Side-chain swaps in an antibody against small, acid-soluble spore protein I

The target was small, acid-soluble spore protein I: MPITMDLRQAIVHKVHGKSEADLTDMIIGSVDGPEAALPGLGVILEIAWKHMSPNQQQDFVHLAHEQIDKIKPVPLT

The starting antibody Fv, numbered sequentially along each chain, was: VH: QVQLVQSGAEVKKPGASVKVSCKAFGYTFTDYYIHWVRQAPGQGLEWVGWIIAHFGYTKYAQKFQGRVTMTRDTSISTAYMELSRLRSDDTAVYYCARSPPGFLDSPLDVWGQGTMVTVSS VL: DIQMTQSPSSVSASVGDRVTIACRASQDISDELNWYQQRPGKAPQLLIYAASSLQSGVPSRFSGSGSGTDFTLTINSLQPEDFATYYCQQDFDTPWTFGGGTKLEIK

A model of the two together, with the target as the first chain:
């Protein structure tokens, strides 16, 4: 009997019960890592974003915005 | 063709240091952690620590903290483990092994052949 | 630190037998449990990851089960090449820790 779990819940299962130190290690190891690690970074951001203050959200977006245009897109073809 | 190839056996005296290398082939070195695991003669496996190949960030088991240093050179896809102030109970085969990052299932899916380090007076 | 306790420490069996090896974690580790085979004089090789997922190239006579604290490796219809030492290992929290090993010997 298959048990099907969406990707968000799969990531929640991976991070649930992890210490802040382990979570930090998981984030560091996933930055610029394999594409398969991107959902994990995304779920962590989603969880944290929901509990950020408006100022924290704005600071995060401001930092990302300042850095995004410094990254040159690779041609899609 | 994915493989990890380690440097050769070492014989050391107590108090010396040893540096073991682990060269990666056939995959993107910076996508993985490199772990070091040792095995004393006739004994089980003991985790020494890991290094995140991309950033060089490390974590060591507490019993090795202060005596072990893990480094890498991404230009040649090589990880290193240096163990200092050697004592006779450091005699073991030292393995390197890789794992995917922690948001993924993270088994030690590829192992080097092992490097025997013998510490004797 | 998460302690991993394997049992038995050794087992004698014959070709064709079914063998089970147990591994218990000192705390809930979800499904973050891996199994390795080590033949004499060789590096360990991954058999099972995430408690029950078979590594590519590993024969289907190997299977893993369990979650939380209690895990089992099962080898159906033992072959001569299966006489080796088996280790469980958790990758839930640092430091990564291994069980003490189970030596599988020919009867």
């Amino acid at each position: 009997m298959p048990i099907t779990m969406d990707l968000r819940q799969a990531i929640v299962h991976k991070v649930h019960g992890k210490s802040e130190a382990d979570l930090t290690d998981m984030i560091i190891g996933s930055v610029d890592g394999p594409e398969a690690a991107l959902p994990g970074l995304g779920v962590i951001l989603e969880i944290a974003w929901k509990h950020m203050s408006p100022n924290q959200q704005q600071d995060f977006v401001h930092l990302a915005h300042e850095q995004i245009d410094k990254i040159k897109p690779v041609p899609l073809t | 063709q994915v493989q990890l190839v380690q440097s050769g056996a070492e014989v050391k005296k107590p108090g010396a240091s040893v540096k073991v290398s682990c060269k990666a082939f056939g995959y993107t070195f910076t996508d993985y952690y490199i772990h070091w695991v040792r095995q004393a003669p006739g004994q089980g496996l003991e985790w020494v620590g890991w290094i995140i190949a991309h950033f060089g960030y490390t974590k060591y088991a507490q019993k090795f903290q202060g005596r072990v240093t893990m480094t890498r050179d991404t230009s040649i896809s090589t990880a290193y483990m240096e163990l200092s102030r050697l004592r006779s109970d450091d005699t073991a085969v030292y393995y390197c092994a890789r794992s995917p990052p922690g948001f993924l299932d993270s088994p030690l899916d590829v192992w080097g052949q092992g490097t025997m380090v013998t510490v004797s007076s | 630190d998460i302690q991993m306790t394997q049992s038995p420490s050794s087992v004698s069996a014959s070709v064709g037998d079914r063998v089970t090896i147990a591994c218990r974690a000192s705390q809930d580790i979800s499904d973050e449990l891996n199994w390795y085979q080590q033949r004499p004089g060789k590096a360990p090789q991954l058999l099972i990851y995430a408690a029950s997922s078979l590594q590519s190239g590993v024969p289907s006579r190997f299977s893993g089960s369990g979650s939380g604290t209690d895990f089992t490796l099962t080898i159906n219809s033992l072959q001569p090449e299966d006489f080796a030492t088996y280790y469980c290992q958790q990758d839930f929290d640092t430091p990564w820790t291994f069980g003490g090993g189970t030596k599988l010997e020919i009867k």

All structures and binding outcomes here are computational predictions, and none has been measured.

The first mutant carried heavy L104G, and it was predicted to be a far looser binder than the starting design. Heavy L104, in CDR-H3, had rested against target A36, and with glycine there the antibody could not be placed on the target with confidence. Removing the side chain probably cost a hydrophobic contact and made the loop more flexible. The starting design remained the current lead.

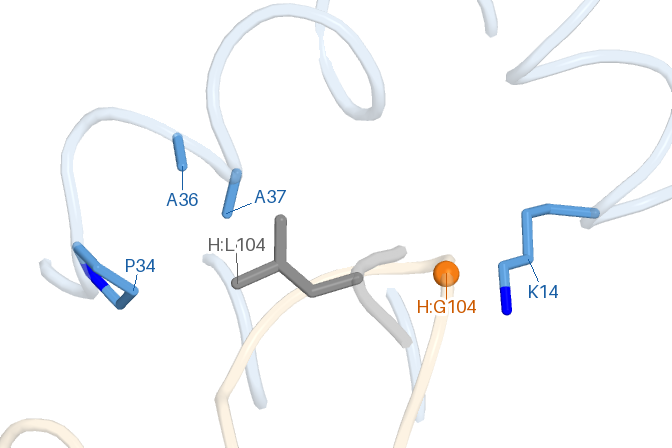
Heavy L104G is laid onto the starting design's pose, with the old side chain in gray, the new residue in orange and target K14, P34, A36 and A37 in blue. These views use one predicted model apiece and draw its polar contacts as dashes; the text follows the consensus of the predictions, so the two can differ.

The takeaway for heavy G102D was that predicted binding deteriorated. This CDR-H3 glycine had only grazed target K14 and M26, and the aspartate mutant gave no reliable binding arrangement. A glycine with so little contact can still matter, perhaps because the loop needs its small size or its backbone freedom. The swap was dropped.

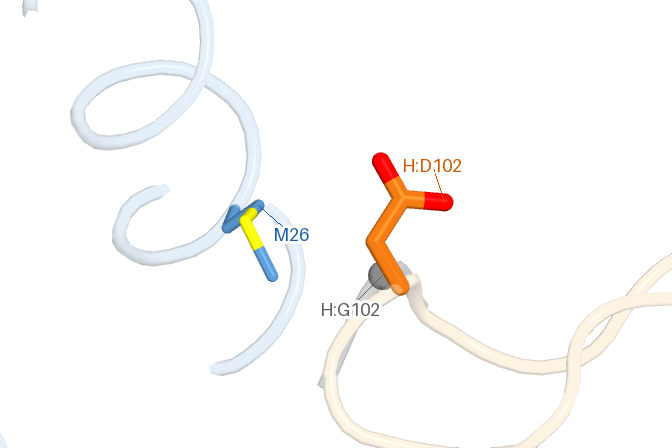
Heavy G102D is shown beside target M26.

The call for heavy I52R was that computed binding went down. The isoleucine, in CDR-H2, had packed against target I28 and G29, whereas the arginine mutant could not be positioned with any certainty. A likely reason is that a charged group is costly to bury against such a nonpolar patch. Isoleucine stayed.

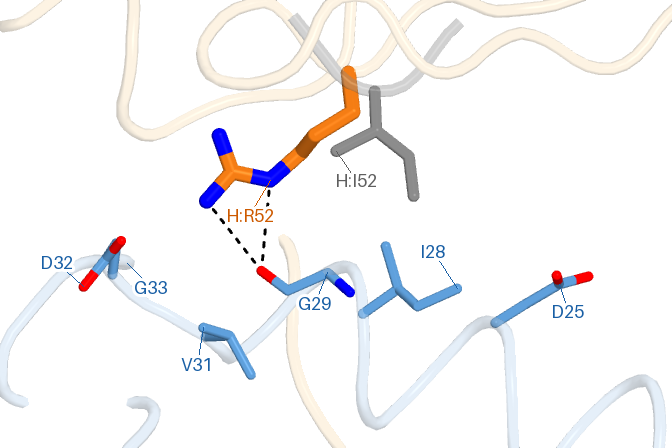
Heavy I52R is shown with target D25, I28, G29 and V31 through G33.

The light D93S swap boosted predicted affinity for the target. In CDR-L3, the aspartate had sat close to target D22, putting like charges side by side. Serine formed a hydrogen bond to that same residue, although neighboring light T94 lost its own bond to it. Replacing a repulsion with a small, neutral hydrogen-bond donor plausibly outweighed the loss. This mutant became the current lead.

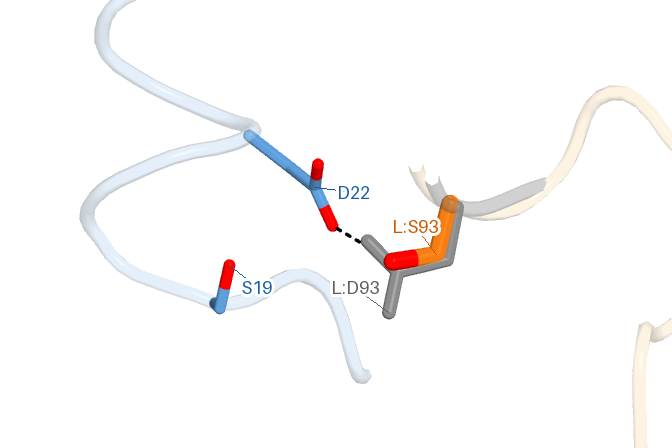
Light D93S is shown with target S19 and D22.

The sequence containing light T94V was modelled to bind about as tightly as the current lead. The CDR-L3 threonine now only brushed target D22 and D25, and valine made a hydrogen bond to target D22 through its backbone. Such a bond needs no side-chain hydroxyl, which suggests that the threonine's was contributing little. The swap was not carried forward.

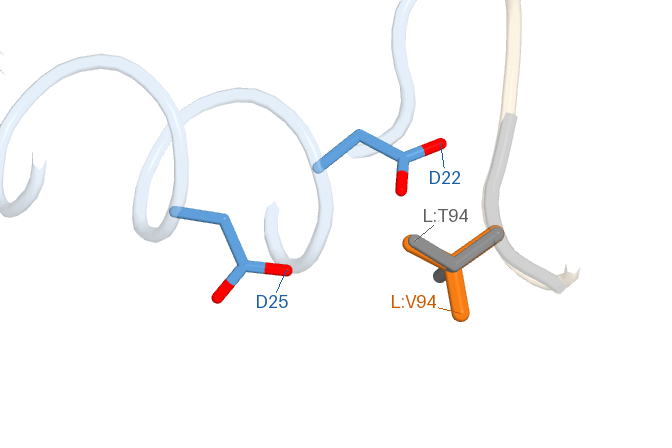
Light T94V is shown with target D22 and D25.

When the binder carried heavy I52Y, its expected affinity held steady. Tyrosine kept the isoleucine's packing against target I28 and G29 and added a hydrogen bond to the backbone of target G29, while heavy Y57 gained contact with target D25. The additions brought no clear benefit, so isoleucine stayed. Still, room for a tyrosine suggests that arginine's trouble had been charge more than size.

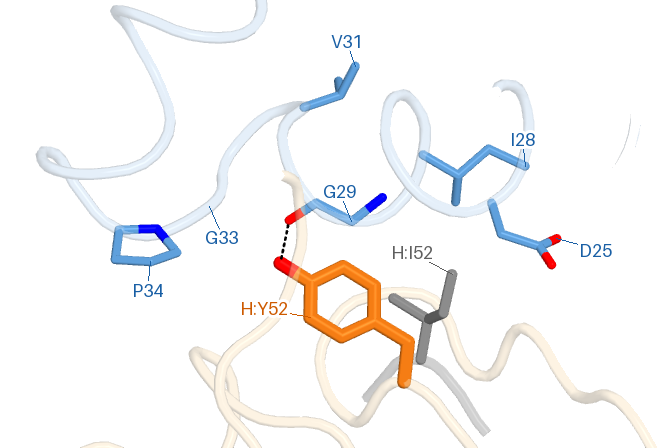
Heavy I52Y is shown with target D25, I28, G29, V31, G33 and P34.

Next came light E32D, and the resulting mutant was predicted to be about as tight a binder as the current lead. The CDR-L1 glutamate had formed a salt bridge with target K18, and the shorter aspartate paired with both target K14 and K18. A negative charge near these lysines seemed to serve equally well at either length. Glutamate was retained.

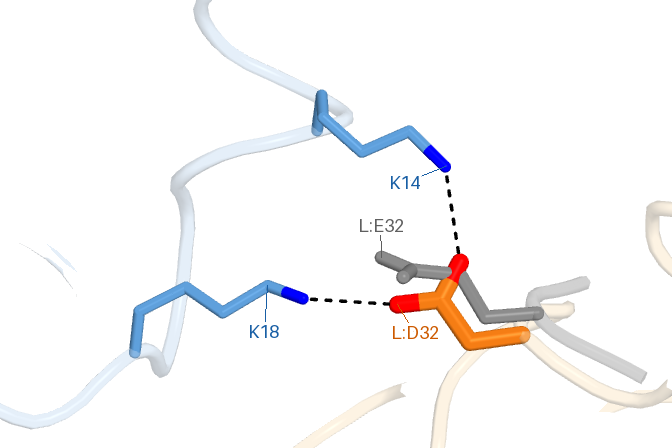
Light E32D is shown with target K14 and K18.

For heavy G102I, the upshot was that modelled binding deteriorated. Where glycine had scarcely reached target M26, isoleucine packed against target D25 and M26. Target K14 also gained a hydrogen bond from the heavy L104 backbone and a salt bridge with light E32, but heavy F103 lost touch with target I27. Since both an acidic and a hydrophobic replacement had fared worse, the loop probably needed glycine to seat itself properly, and glycine stayed.

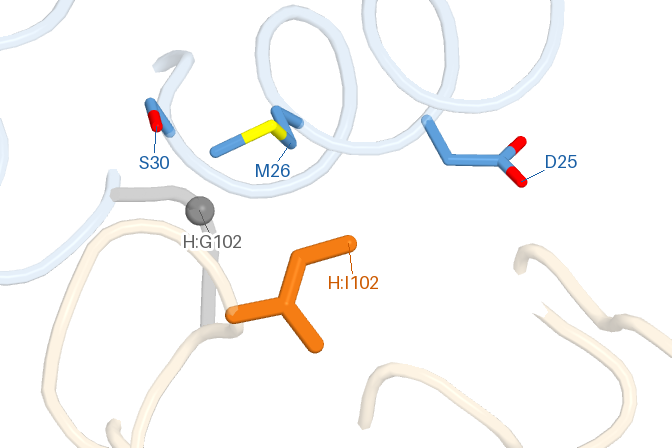
Heavy G102I is shown with target D25, M26 and S30.

The verdict on heavy P100R was that predicted binding went up. Neither proline nor arginine made a lasting contact with the target from this CDR-H3 position, so the contacts did not explain the result. Releasing proline's constraint on the backbone might have helped the loop, as might a positive charge near an acidic stretch of the target, but both ideas are conjecture. The swap joined light D93S in the current lead.

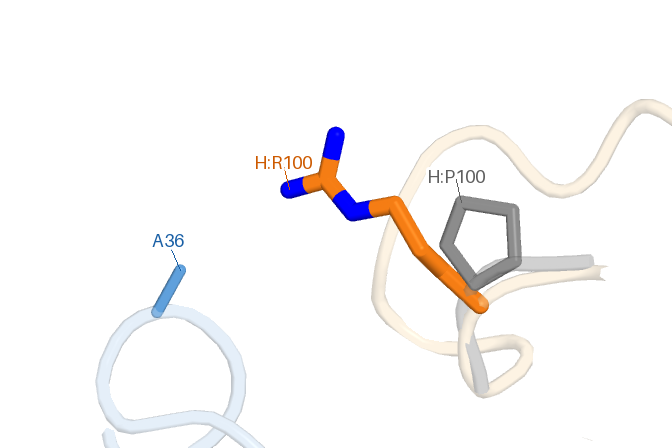
Heavy P100R is shown with target A36.

The heavy F103I swap left computed affinity about where it was. The CDR-H3 phenylalanine had nestled among target V15, M26, I27, S30, G40 and I44, a largely hydrophobic, helical surface. Isoleucine covered a smaller patch made of target M26, A37 and G40. A smaller nonpolar side chain was apparently enough here, though it offered no advantage, and the current lead kept phenylalanine.

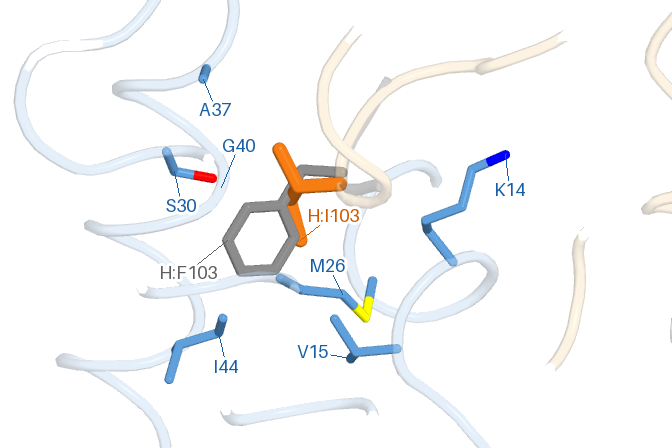
Heavy F103I is shown with target K14, V15, M26, S30, A37, G40 and I44.

The sequence containing heavy F103Y was predicted to bind the target more loosely. Tyrosine kept most of the phenylalanine's partners but traded target I27 for A37. Elsewhere, heavy H54 gained contact with target G33, heavy Y33 lost its hydrogen bond to the backbone of target D25, and heavy P101 came away from target G29. The added hydroxyl may have been hard to accommodate in nonpolar surroundings, shifting the neighboring loops. The swap was set aside.

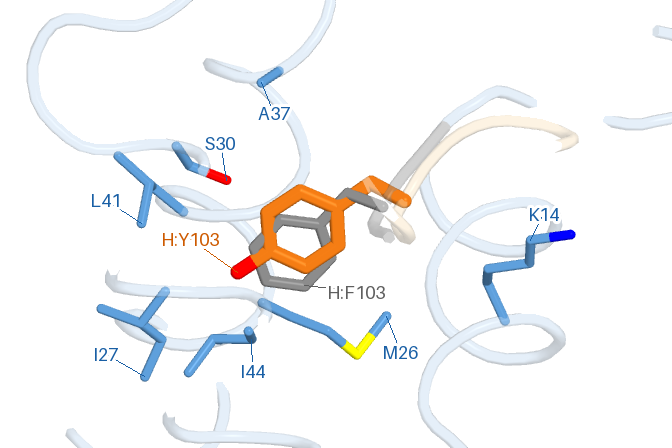
Heavy F103Y is shown with target K14, M26, I27, S30, A37, L41 and I44.

With heavy K59R in the binder, expected affinity held steady. The CDR-H2 lysine had formed a salt bridge with target D25, and arginine preserved it while also packing against that residue. The charge pairing seemed to be the useful part, and either basic side chain could supply it. Lysine remained in the current lead.

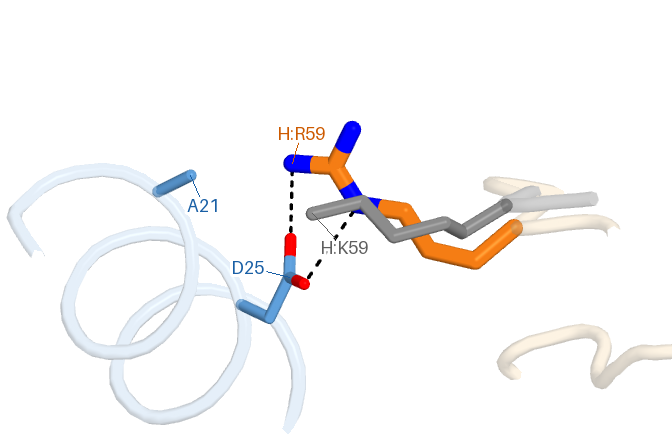
Heavy K59R is shown with target A21 and D25.

Heavy I52L was evaluated next, and the mutant was modelled to be about as tight a binder as the current lead. Leucine held on to target I28 but not G29. Heavy Y57 picked up target D25 and heavy F103 picked up target L41, while packing was lost between heavy Y33 and target G29, heavy F55 and target I28, and heavy P101 and target P34. The position appeared to accept uncharged, hydrophobic side chains of several shapes. Isoleucine was kept.

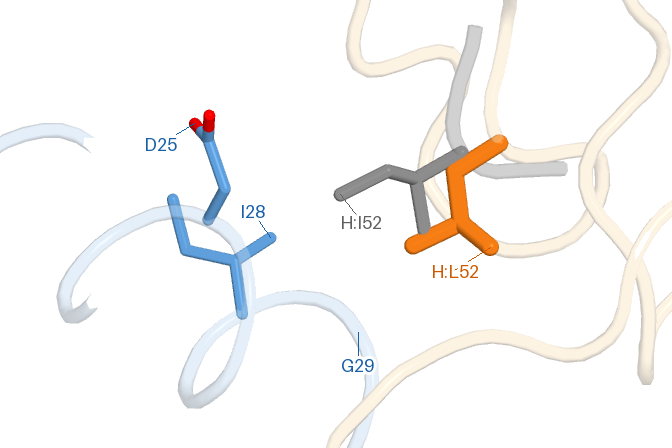
Heavy I52L is shown with target D25, I28 and G29.

The takeaway for heavy P101Y was that computed binding weakened. The CDR-H3 proline had lain against target G29 and P34. Tyrosine packed against target P34, A36 and A37 and hydrogen-bonded to the backbone of both alanines. Heavy K59 gained packing on target D25, but heavy Y33 lost its bond to that residue's backbone. Proline's compact, rigid ring may have been worth more than the new contacts, and it stayed.

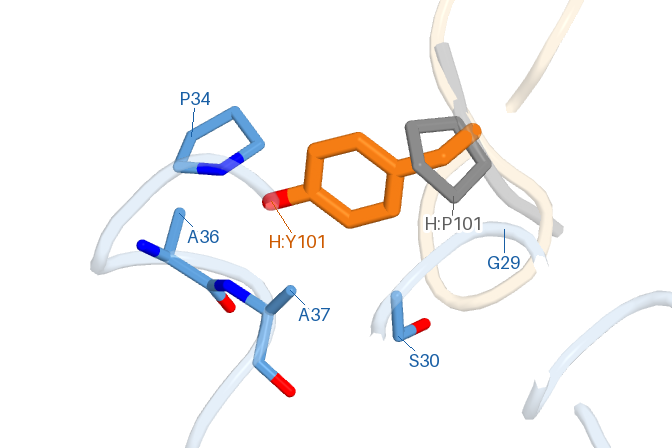
Heavy P101Y is shown with target G29, S30, P34, A36 and A37.

The call for heavy H54Y was that predicted binding went down. Histidine and tyrosine both leaned on target D32 from CDR-H2, so the contacts offered no explanation. The smaller, more polar histidine might simply have been a better neighbor for an acidic loop residue. The current lead was unchanged.

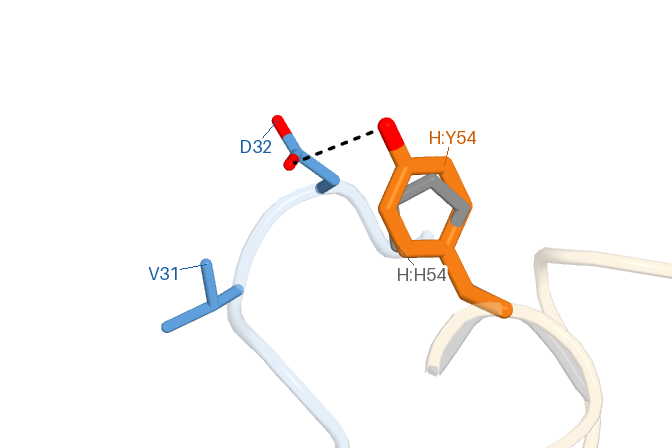
Heavy H54Y is shown with target V31 and D32.

The heavy F55N swap raised modelled affinity for the target. The CDR-H2 phenylalanine had packed against target I28, and asparagine instead made a hydrogen bond to that residue's backbone. Heavy K59 gained packing on target D25, while heavy Y33 lost its bond to the target D25 backbone and heavy P101 lost contact with target G29. Target I28 lay near the end of a helix, where backbone carbonyls often lack partners, so a small amide may have suited it better than a ring. This mutant became the current lead.

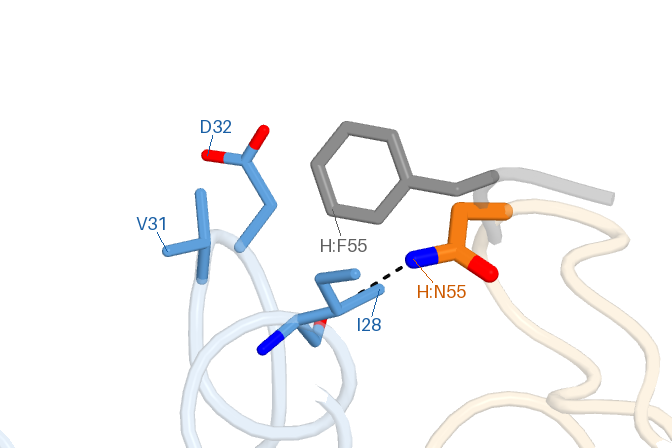
Heavy F55N is shown with target I28, V31 and D32.

The sequence containing heavy F103W was expected to bind more loosely than the current lead. Phenylalanine had by now been touching target I11, V15, M26, I27, S30, G40 and I44. Tryptophan exchanged target I11 for A37 and added a hydrogen bond to target S30. Light E32 gained packing on target K14, but heavy L104 lost its contact with target A36. Like tyrosine, tryptophan was perhaps too large or too polar for this spot, and the swap was dropped.

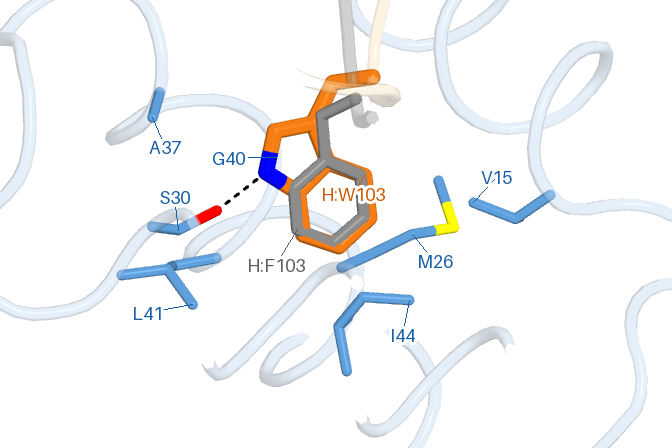
Heavy F103W is shown with target V15, M26, S30, A37, G40, L41 and I44.

The best design overall was light D93S + heavy P100R + heavy F55N. It was predicted to bind far better than the starting design, with moderate confidence in the modelled interface.

Its sequence was: VH: QVQLVQSGAEVKKPGASVKVSCKAFGYTFTDYYIHWVRQAPGQGLEWVGWIIAHNGYTKYAQKFQGRVTMTRDTSISTAYMELSRLRSDDTAVYYCARSRPGFLDSPLDVWGQGTMVTVSS VL: DIQMTQSPSSVSASVGDRVTIACRASQDISDELNWYQQRPGKAPQLLIYAASSLQSGVPSRFSGSGSGTDFTLTINSLQPEDFATYYCQQDFSTPWTFGGGTKLEIK

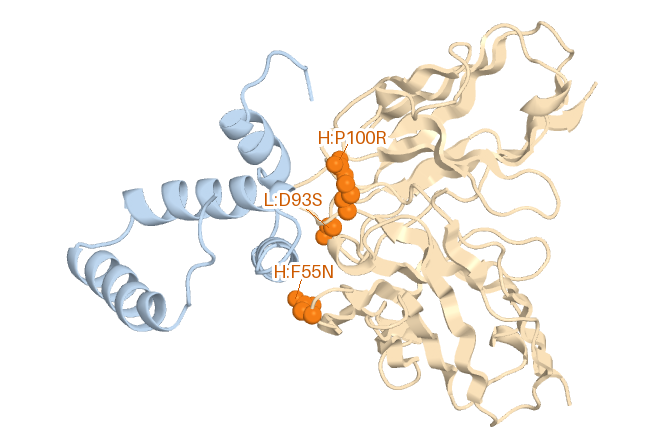
The whole final complex is shown with the target in pale blue, the binder in pale orange and the side chains of light S93, heavy R100 and heavy N55 as orange spheres.

Against this target, the predictions favored a nonpolar CDR-H3 core. Heavy F103 sat in the hydrophobic patch around target M26, G40 and I44, where isoleucine also served, and heavy L104 covered target A36. Proline at heavy 101 and glycine at heavy 102 did better than their replacements, possibly by shaping the loop, while arginine was preferred to proline at heavy 100 without any steady contact. In CDR-H2, the predictions favored an uncharged, hydrophobic side chain at heavy 52 against target I28, histidine at heavy 54 beside target D32, and asparagine at heavy 55 to meet the backbone of target I28.

Around that core, the favored designs complemented the target's charges. They placed lysine or arginine at heavy 59 opposite target D25, either acid at light 32 opposite target K18, and a neutral serine at light 93 beside target D22, with threonine or valine at light 94. Heavy D105 paired with target K14 and light F92 lay against target G17 and K18, though neither was varied.

The predictions argued against an acid next to target D22, arginine at heavy 52, tyrosine at heavy 54 or 101, a side chain at heavy 102, rings larger than phenylalanine at heavy 103 and, most strongly, glycine at heavy 104. Extra contacts alone were a poor guide, since several bulkier swaps added them with no gain in predicted binding.